# Editing a minibinder against S-adenosylmethionine decarboxylase proenzyme

The target was S-adenosylmethionine decarboxylase proenzyme from Planctomycetota.

Target sequence: MTFRRIYELYKGRHLLIDCQGVPRDVCLNDQLILESMAKAATRAGATVISQVRYHFGHNSPPGFTAMVLLDESHCSAHCYADLGLMALDIFTCGRTNPSDILKYILEDVDLGQVTTVQMPRFTVPVTPVTSTSSPHLEAPLSGIADHGGSLELIEE

Starting binder sequence: GEEEYLSKNQSKALLVFLEIFLQDVEFSIERLPNIDEDLKKAAYRAMDRLQRLIEYFQAGGRRINLKEARELLSRAEEVSEIFAEILERRENQ

Computed backbone of the complex, before any changes:
């Protein structure tokens, strides 16, 4: 269908989503949002590699960060429960359309008023560049201590 | 009988998906060289009709019934068909 031809014009797509008026119980439910993102990504044809969530509120307003690592892609959510605010970030470089992922999330979860910006990525010719610095950081950090939250690493 | 309705969540998801679809079409049209001007005008008119319908449902905030959902999708298909014609015309140049 012609919709697919539109999405084939770019190597990468980055969908930025701001949500306002998100129900407080949704903004406190990092497990629900993480699971919804992972299920939505799978339904859209992406391969889930790893999942992580971190519930914060120790010295800050309560909320969470949730991230799903996908093959050549990712999804993330940041939520502030007292403000009813959520920011989603869906970046894909393969065949997966990030708008399909968002559609499936929205079918499952009430995220309030949703505003979106899509940015095509890798639209400018790139001269190869040798990177000389990258932190060689080790394995996922099960048991990371923090002062008011919990960190869970969920792998498929 | 009574009309079938999308859920509130499904209604919102459809409208957000269609907004993103329109953003993709506009971005693509603005980056393609040598587009036929009559087709470009037709595309933007079709896109505007869909955008107005999206805004109407967003302002109402109510559930979308199946007839209304089919109308939205029909408008999106109209946009998609004109865009396909734009691409086809370019391939023949």
């Amino acid at each position: 269908m012609t919709f697919r031809r539109i999405y084939e014009l770019y190597k990468g797509r980055h969908l930025l989503i701001d949500c306002q008026g998100v129900p407080r119980d949704v903004c406190l439910n990092d497990q629900l949002i993480l699971e919804s993102m992972a299920k939505a990504a799978t339904r859209a044809g992406a391969t889930v590699i790893s999942q992580v969530r971190y519930h914060f509120g120790h010295n800050s307003p309560p909320g969470f960060t949730a991230m799903v690592l996908l093959d050549e892609s990712h999804c993330s959510a940041h939520c502030y429960a007292d403000l009813g605010l959520m920011a989603l970030d869906i970046f894909t470089c393969g065949r997966t359309n990030p708008s399909d992922i968002l559609k499936y999330i929205l079918e499952d979860v009430d995220l309030g008023q949703v505003t979106t910006v899509q940015m095509p990525r890798f639209t400018v010719p790139v001269t190869p560049v040798t990177s000389t610095s990258s932190p060689h950081l080790e394995a996922p950090l099960s048991g990371i201590a923090d002062h008011g939250g919990s960190l869970e690493l969920i792998e498929e | 009988g009574e009309e079938e309705y999308l859920s509130k969540n499904q209604s919102k998801a459809l409208l957000v998906f269609l907004e993103i679809f329109l953003q993709d079409v506009e971005f693509s049209i603005e980056r393609l060289p040598n587009i036929d001007e009559d087709l470009k005008k037709a595309a933007y008119r079709a896109m505007d009709r869909l955008q107005r319908l999206i805004e109407y449902f967003q302002a109402g905030g109510r559930r979308i019934n199946l007839k209304e959902a089919r109308e939205l999708l029909s408008r999106a298909e109209e946009v998609s068909e004109i865009f396909a014609e734009i691409l086809e015309r370019r391939e023949n140049q």

All structures and binding effects described here were computed rather than measured.

## 1. Ser80 to Trp and Ala84 to Leu

The first mutant changed Ser80 to Trp and Ala84 to Leu in the binder's third helix. It ranked about level with the starting design, which remained the baseline.

Trp80 rested against the target's Phe3, as serine had, while Leu84 lost alanine's glancing contact with target Arg5. The pose shifted, and binder Phe21 left target Ile6. The added bulk apparently rearranged the fit without improving it.

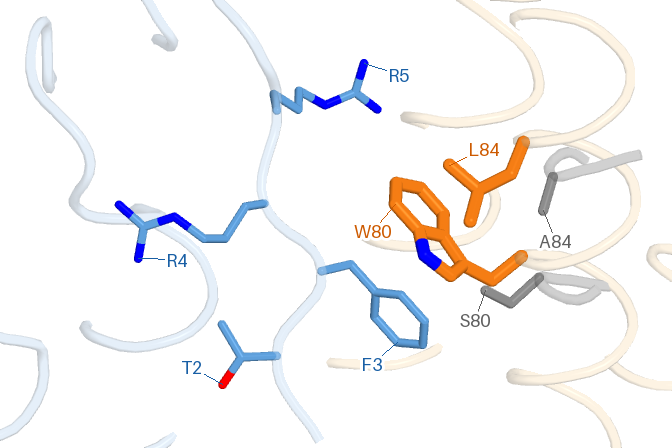
Ser80 to Trp and Ala84 to Leu near target Phe3 and Arg5, with old side chains in gray, new ones in orange and target residues in blue. These views use one predicted model apiece and draw its polar contacts as dashes; the text counts only contacts that most of the models share.

## 2. Phe17 to Gly, Phe27 to Pro and Ala76 to Leu

Phe17 to Gly and Phe27 to Pro in the first helix, together with Ala76 to Leu in the third, gave a large predicted loss.

The mutant could not be placed reliably on the target. In the baseline, Phe17 lay against target Ser99 and Lys103, Phe27 met target Tyr10 and Pro120, and Ala76 grazed target Phe3. Glycine and proline both tend to destabilize helices, a plausible explanation, although no edit could be blamed individually.

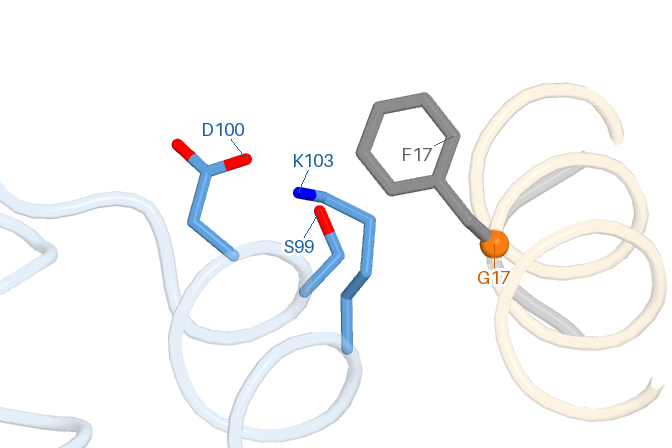
Phe17 to Gly, overlaid on the baseline pose near target Ser99, Asp100 and Lys103.

## 3. Phe27 to Arg, Phe83 to Ile and Ala84 to Gly

The combination of Phe27 to Arg, Phe83 to Ile and Ala84 to Gly was predicted to be tolerated, and the baseline stayed.

Arg27 gave up the ring's contact with target Tyr10, but kept target Pro120 and hydrogen-bonded to the backbone of target Gln118. Ile83 still covered target Ile6, and Gly84 still brushed target Arg5. Meanwhile, binder Asp24 lost its contact with target Ile6 and its salt bridge to target Arg13. Gains and losses may have cancelled.

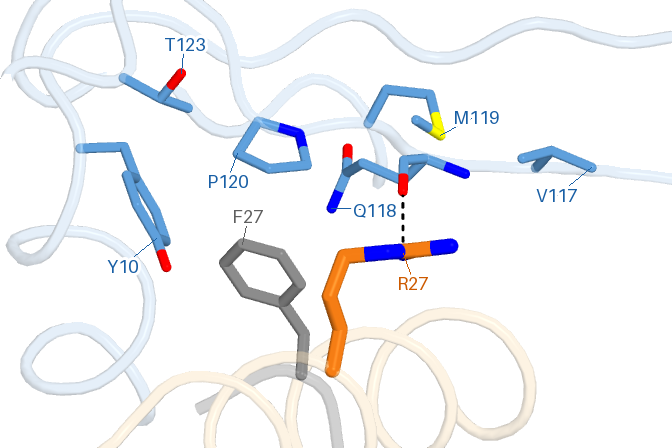
Phe27 to Arg beside target Tyr10, Gln118 and Pro120.

## 4. Gln23 to Ile, Phe27 to Lys and Glu91 to Gly

With Gln23 to Ile, Phe27 to Lys and Glu91 to Gly, the mutant came out far behind in the prediction.

No convincing complex emerged. Gln23, in the first helix, had hydrogen-bonded to the backbone of target strand residues Thr116 and Gln118, which an isoleucine side chain cannot do. That loss was a reasonable suspect, since Glu91 had no stable contact and position 27 had accepted another long cationic residue. The edits were not separated, however.

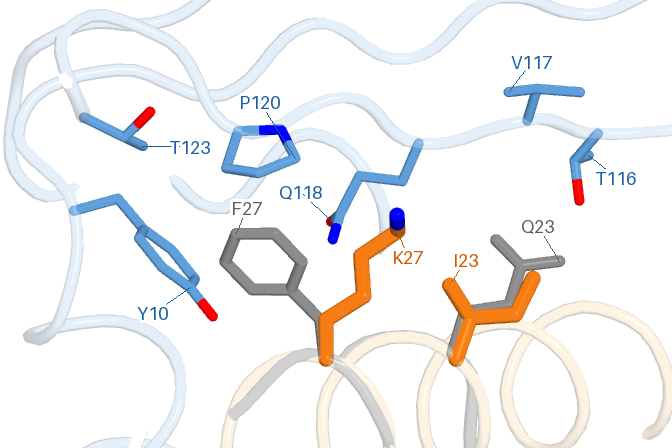
Gln23 to Ile and Phe27 to Lys, overlaid on the baseline pose near target Tyr10, Thr116, Gln118 and Pro120.

## 5. Asn9 to His and Ala76 to Val

Pairing Asn9 to His with Ala76 to Val was expected to hurt binding severely.

The binding pose became uncertain. Asn9, early in the first helix, had nestled against target Glu107, while Ala76 had only skimmed target Phe3. Histidine might have crowded the first site, or the branched valine might have disturbed the third helix.

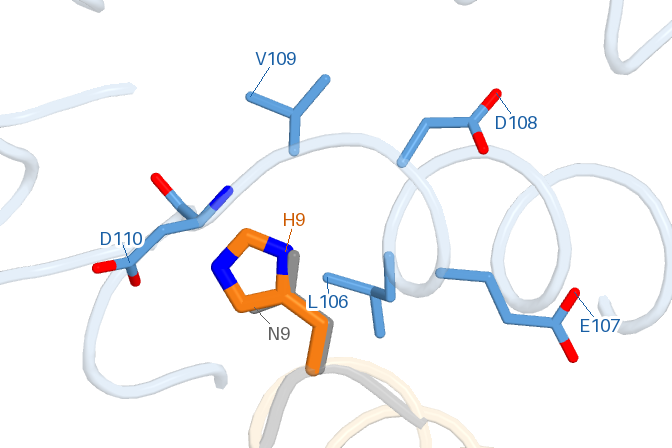
Asn9 to His, overlaid on the baseline pose near target Leu106, Glu107 and Asp110.

## 6. Phe27 to Asn

The single edit Phe27 to Asn ranked higher, and this mutant became the baseline.

Like the ring it replaced, Asn27 touched target Pro120. It also hydrogen-bonded to the backbone of target Gln118 and, through its own backbone, to target Tyr10. That tyrosine gained a hydrogen bond from the backbone of binder Ser28 and a contact with binder Arg31. Arginine had also reached the Gln118 backbone, so the advantage may have come from a compact amide letting the helix settle against Tyr10.

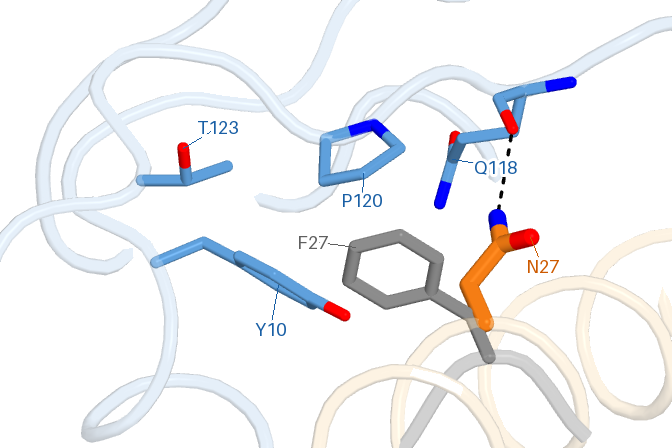
Phe27 to Asn among target Tyr10, Gln118, Pro120 and Thr123.

## 7. Asn9 to Leu

On its own, Asn9 to Leu was predicted to be highly damaging.

The mutant had no dependable pose. In the new baseline, Asn9 both touched target Glu107 and hydrogen-bonded to its backbone. Leucine is similar in size but has no polar group, suggesting that this site needed more than filling. Histidine can form hydrogen bonds, so the earlier result hinted that the amide's geometry mattered too.

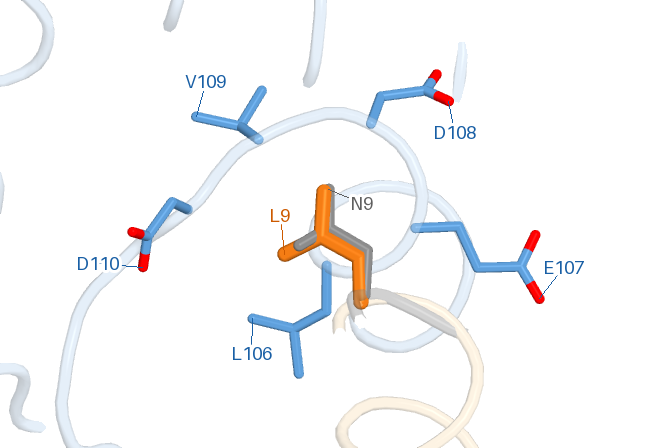
Asn9 to Leu, overlaid on the baseline pose near target Glu107, Asp108 and Asp110.

## 8. Asn9 to Tyr, Lys12 to Trp and Phe83 to Asn

A mutant carrying Asn9 to Tyr, Lys12 to Trp and Phe83 to Asn ranked far lower.

Its placement was again unreliable. Besides replacing Asn9, it removed the Lys12 amine, which had formed a salt bridge with target Asp110 and a hydrogen bond to the backbone of target Gly112. It also removed the ring covering target Ile6. Losing Asn9 might have been enough, so the cost of the other edits remained unknown.

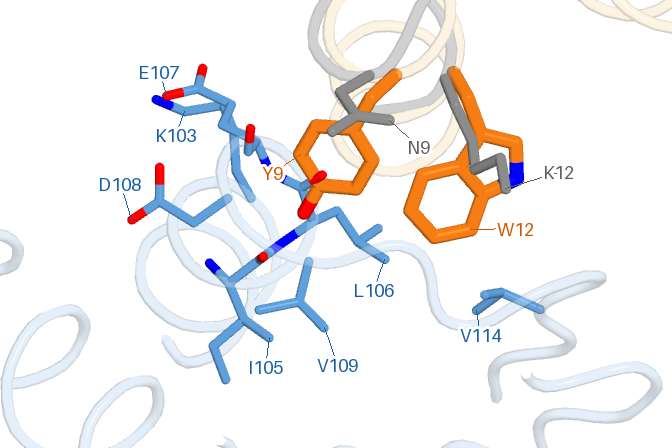
Asn9 to Tyr and Lys12 to Trp, overlaid on the baseline pose near target Leu106, Glu107 and Val114.

## 9. Leu73 to Lys

Leu73 to Lys, in the third helix, produced a large predicted gain and was carried forward.

The contacts did not explain it. Both side chains made only marginal contact with target Met1. Elsewhere, binder Asp24 settled against target Gln118 and lost its salt bridge to target Arg13. Lysine may have suited a partly exposed position better than leucine, but that was conjecture.

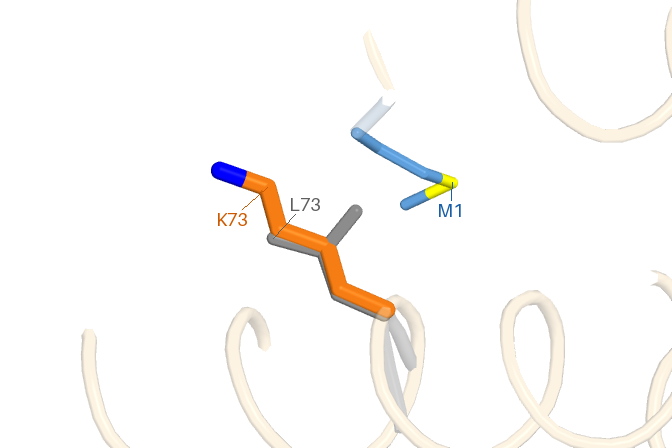
Leu73 to Lys near target Met1.

## 10. Phe17 to His and Arg31 to Leu

Two edits in the first helix, Phe17 to His and Arg31 to Leu, came out ahead in the prediction. Both entered the baseline.

His17 preserved the ring contacts with target Ser99 and Lys103 and added a hydrogen bond to target Asp100. Leu31 kept target Tyr10 and Pro120 and also reached target Thr123. A polar ring plausibly suited the first patch and a hydrophobic side chain the second, but neither was tested alone.

Binder Asp24 regained its salt bridge to target Arg13 and stopped packing against target Gln118. Binder Asn27 and Ser28 lost their backbone hydrogen bonds to target Tyr10, which were evidently dispensable here.

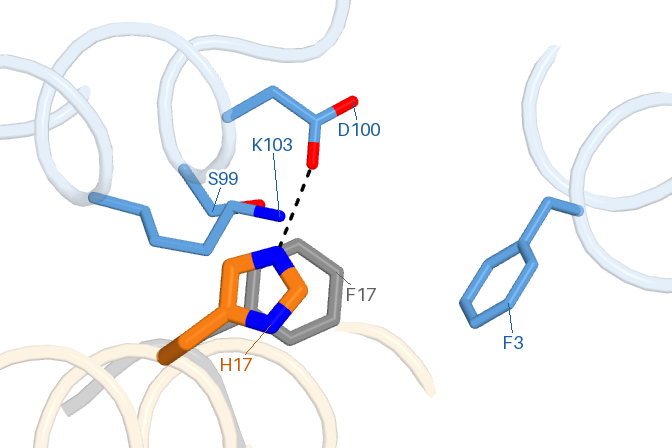
Phe17 to His beside target Ser99, Asp100 and Lys103.

## 11. Phe21 to Ser and Glu91 to Lys

The next mutant combined Phe21 to Ser with Glu91 to Lys, and it ranked lower.

Ser21 still touched target Phe3, with much less hydrophobic surface, and binder Val25 and Val79 now met that ring too. Near the end of the third helix, Glu91 had by now formed a salt bridge with target Arg5, whereas Lys91 put two positive charges close together. Binder Asp24 again traded its bridge to target Arg13 for packing against target Gln118. Reduced packing or charge repulsion could each have contributed.

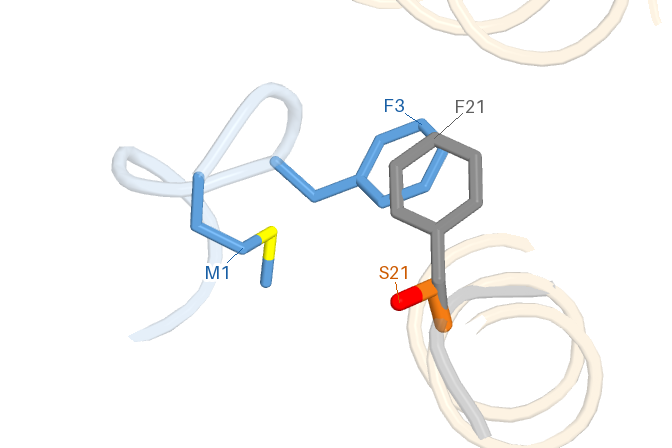
Phe21 to Ser near target Met1 and Phe3.

## 12. Lys41 to Arg

Lys41 to Arg left the prediction essentially unchanged and was not kept.

Neither residue at this position in the second helix made a lasting contact with the target. Exchanging one positive side chain for another away from the interface offered little to gain or lose.

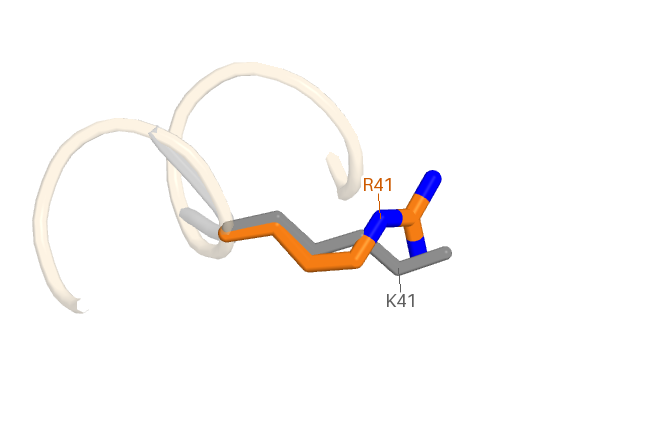
Lys41 to Arg, with the old binder overlaid on the new pose and no target residue close enough to draw.

## 13. Gln51 to Ser, Ser80 to Asp and Ala84 to Asp

Together, Gln51 to Ser, Ser80 to Asp and Ala84 to Asp were predicted to be advantageous, and all three joined the baseline.

Ser80 and Ala84 had only grazed target Thr2. Asp80 now hydrogen-bonded to it, while Asp84 lay at the fringe of target Arg5. Position 51, in the second helix, had no steady contact before or after. Acidic groups may have suited the start of a target helix, where the helix dipole favors negative charge, although Asp80 was not tested alone.

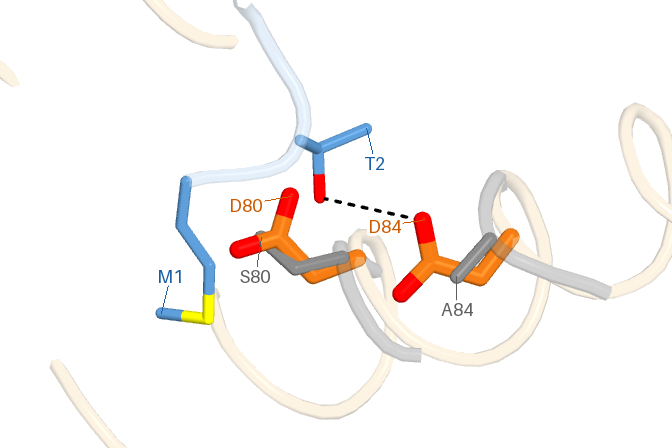
Ser80 to Asp and Ala84 to Asp near target Met1 and Thr2.

## 14. Glu88 to Phe

Changing Glu88 to Phe brought neither a predicted gain nor a loss, so the baseline stood.

Glu88, in the third helix, had only brushed target Arg5, and the ring found no stable partner. This charge seemed too peripheral to matter much.

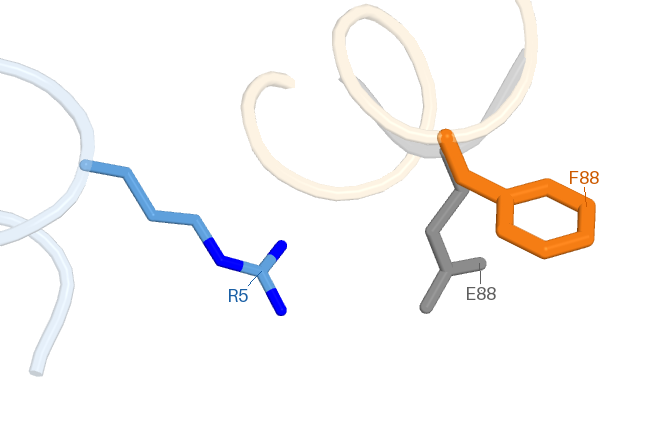
Glu88 to Phe near target Arg5.

## 15. Asp84 to Gly

Asp84 to Gly ranked about the same as the baseline, which retained aspartate.

Removing the side chain ended its faint contact with target Arg5. Leucine and glycine had already been accepted here in combinations, so position 84 appeared permissive. Asp84 was therefore unlikely to account for the predicted gain in mutant 13.

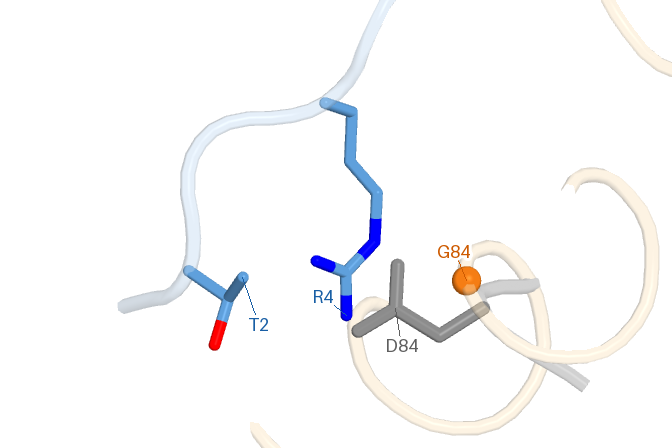
Asp84 to Gly near target Thr2 and Arg4.

## 16. Ile20 to Val

Shortening Ile20 to Val was predicted to be tolerated, without displacing the baseline.

From the middle of the first helix, valine touched the same target residues as isoleucine: Leu15, Ser99, Thr116 and Gln118. Binder Val16 also gained a contact with target Leu102. Either branched hydrophobic residue seemed able to fill this site.

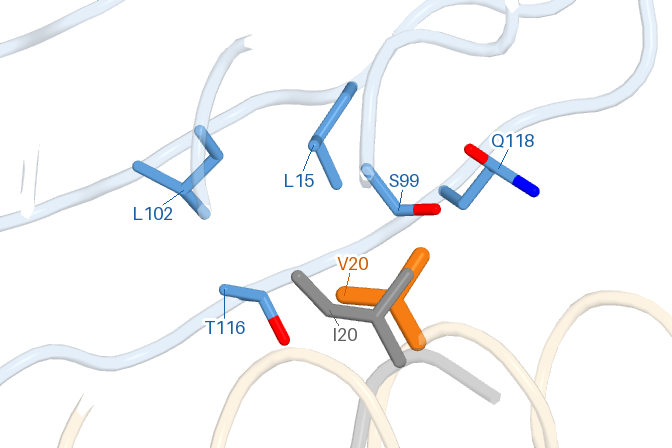
Ile20 to Val among target Leu15, Ser99, Leu102, Thr116 and Gln118.

## 17. Asp24 to Glu

The prediction hardly moved with Asp24 to Glu, and the edit was not adopted.

Glutamate kept the salt bridge to target Arg13 and the hydrogen bond to target Gln118. Its longer chain also lay against target Ile6 and Arg13 and hydrogen-bonded to target Tyr10. The cost of ordering a more flexible side chain may have offset these additions.

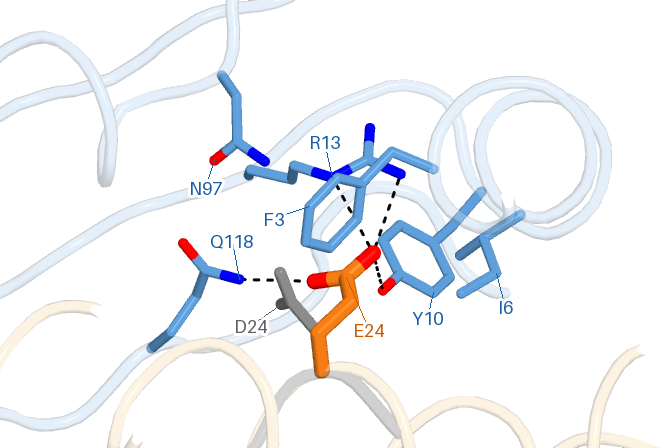
Asp24 to Glu among target Ile6, Tyr10, Arg13 and Gln118.

## What the predictions favored

The best design was mutant 13, which ranked far above the start and had a confidently predicted interface. It carried Phe17 to His, Phe27 to Asn, Arg31 to Leu, Gln51 to Ser, Leu73 to Lys, Ser80 to Asp and Ala84 to Asp.

Final binder sequence: GEEEYLSKNQSKALLVHLEIFLQDVENSIELLPNIDEDLKKAAYRAMDRLSRLIEYFQAGGRRINLKEARELKSRAEEVDEIFDEILERRENQ

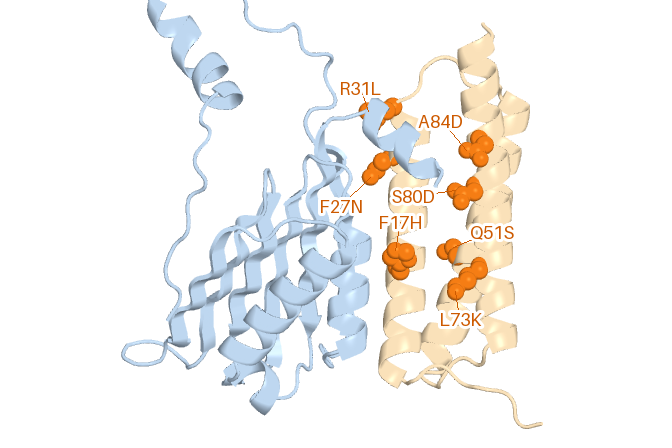
The final complex, with the target in pale blue, the binder in pale orange and side chains that differ from the start as orange spheres.

The binder's first helix carried most of the interface. The predictions favored hydrophobic residues along its middle, with Ala13 and Val16 against target Leu106, and Ile or Val at position 20 against target Leu15. Polar side chains flanked them: Asn9 at target Glu107, Lys12 at target Asp110, and Gln23 and Asn27 along the backbone of the target strand bearing Gln118. Either acid served at position 24, although its bridge to target Arg13 did not track the ranking. As a pair, His17 near target Asp100 and Leu31 against target Tyr10 and Pro120 were also favored.

In the third helix, the preferred design placed Asp80 at target Thr2, Phe83 on target Ile6 and Leu87 against target Arg5. Lys73 was strongly favored for reasons the contacts left unclear, whereas positions 84 and 88 were permissive.

Above all, the predictions argued against replacing Asn9. Evidence from combined edits also cautioned against glycine or proline in the first helix, a nonpolar residue at position 23, a small polar residue in place of Phe21, and a positive charge facing target Arg5.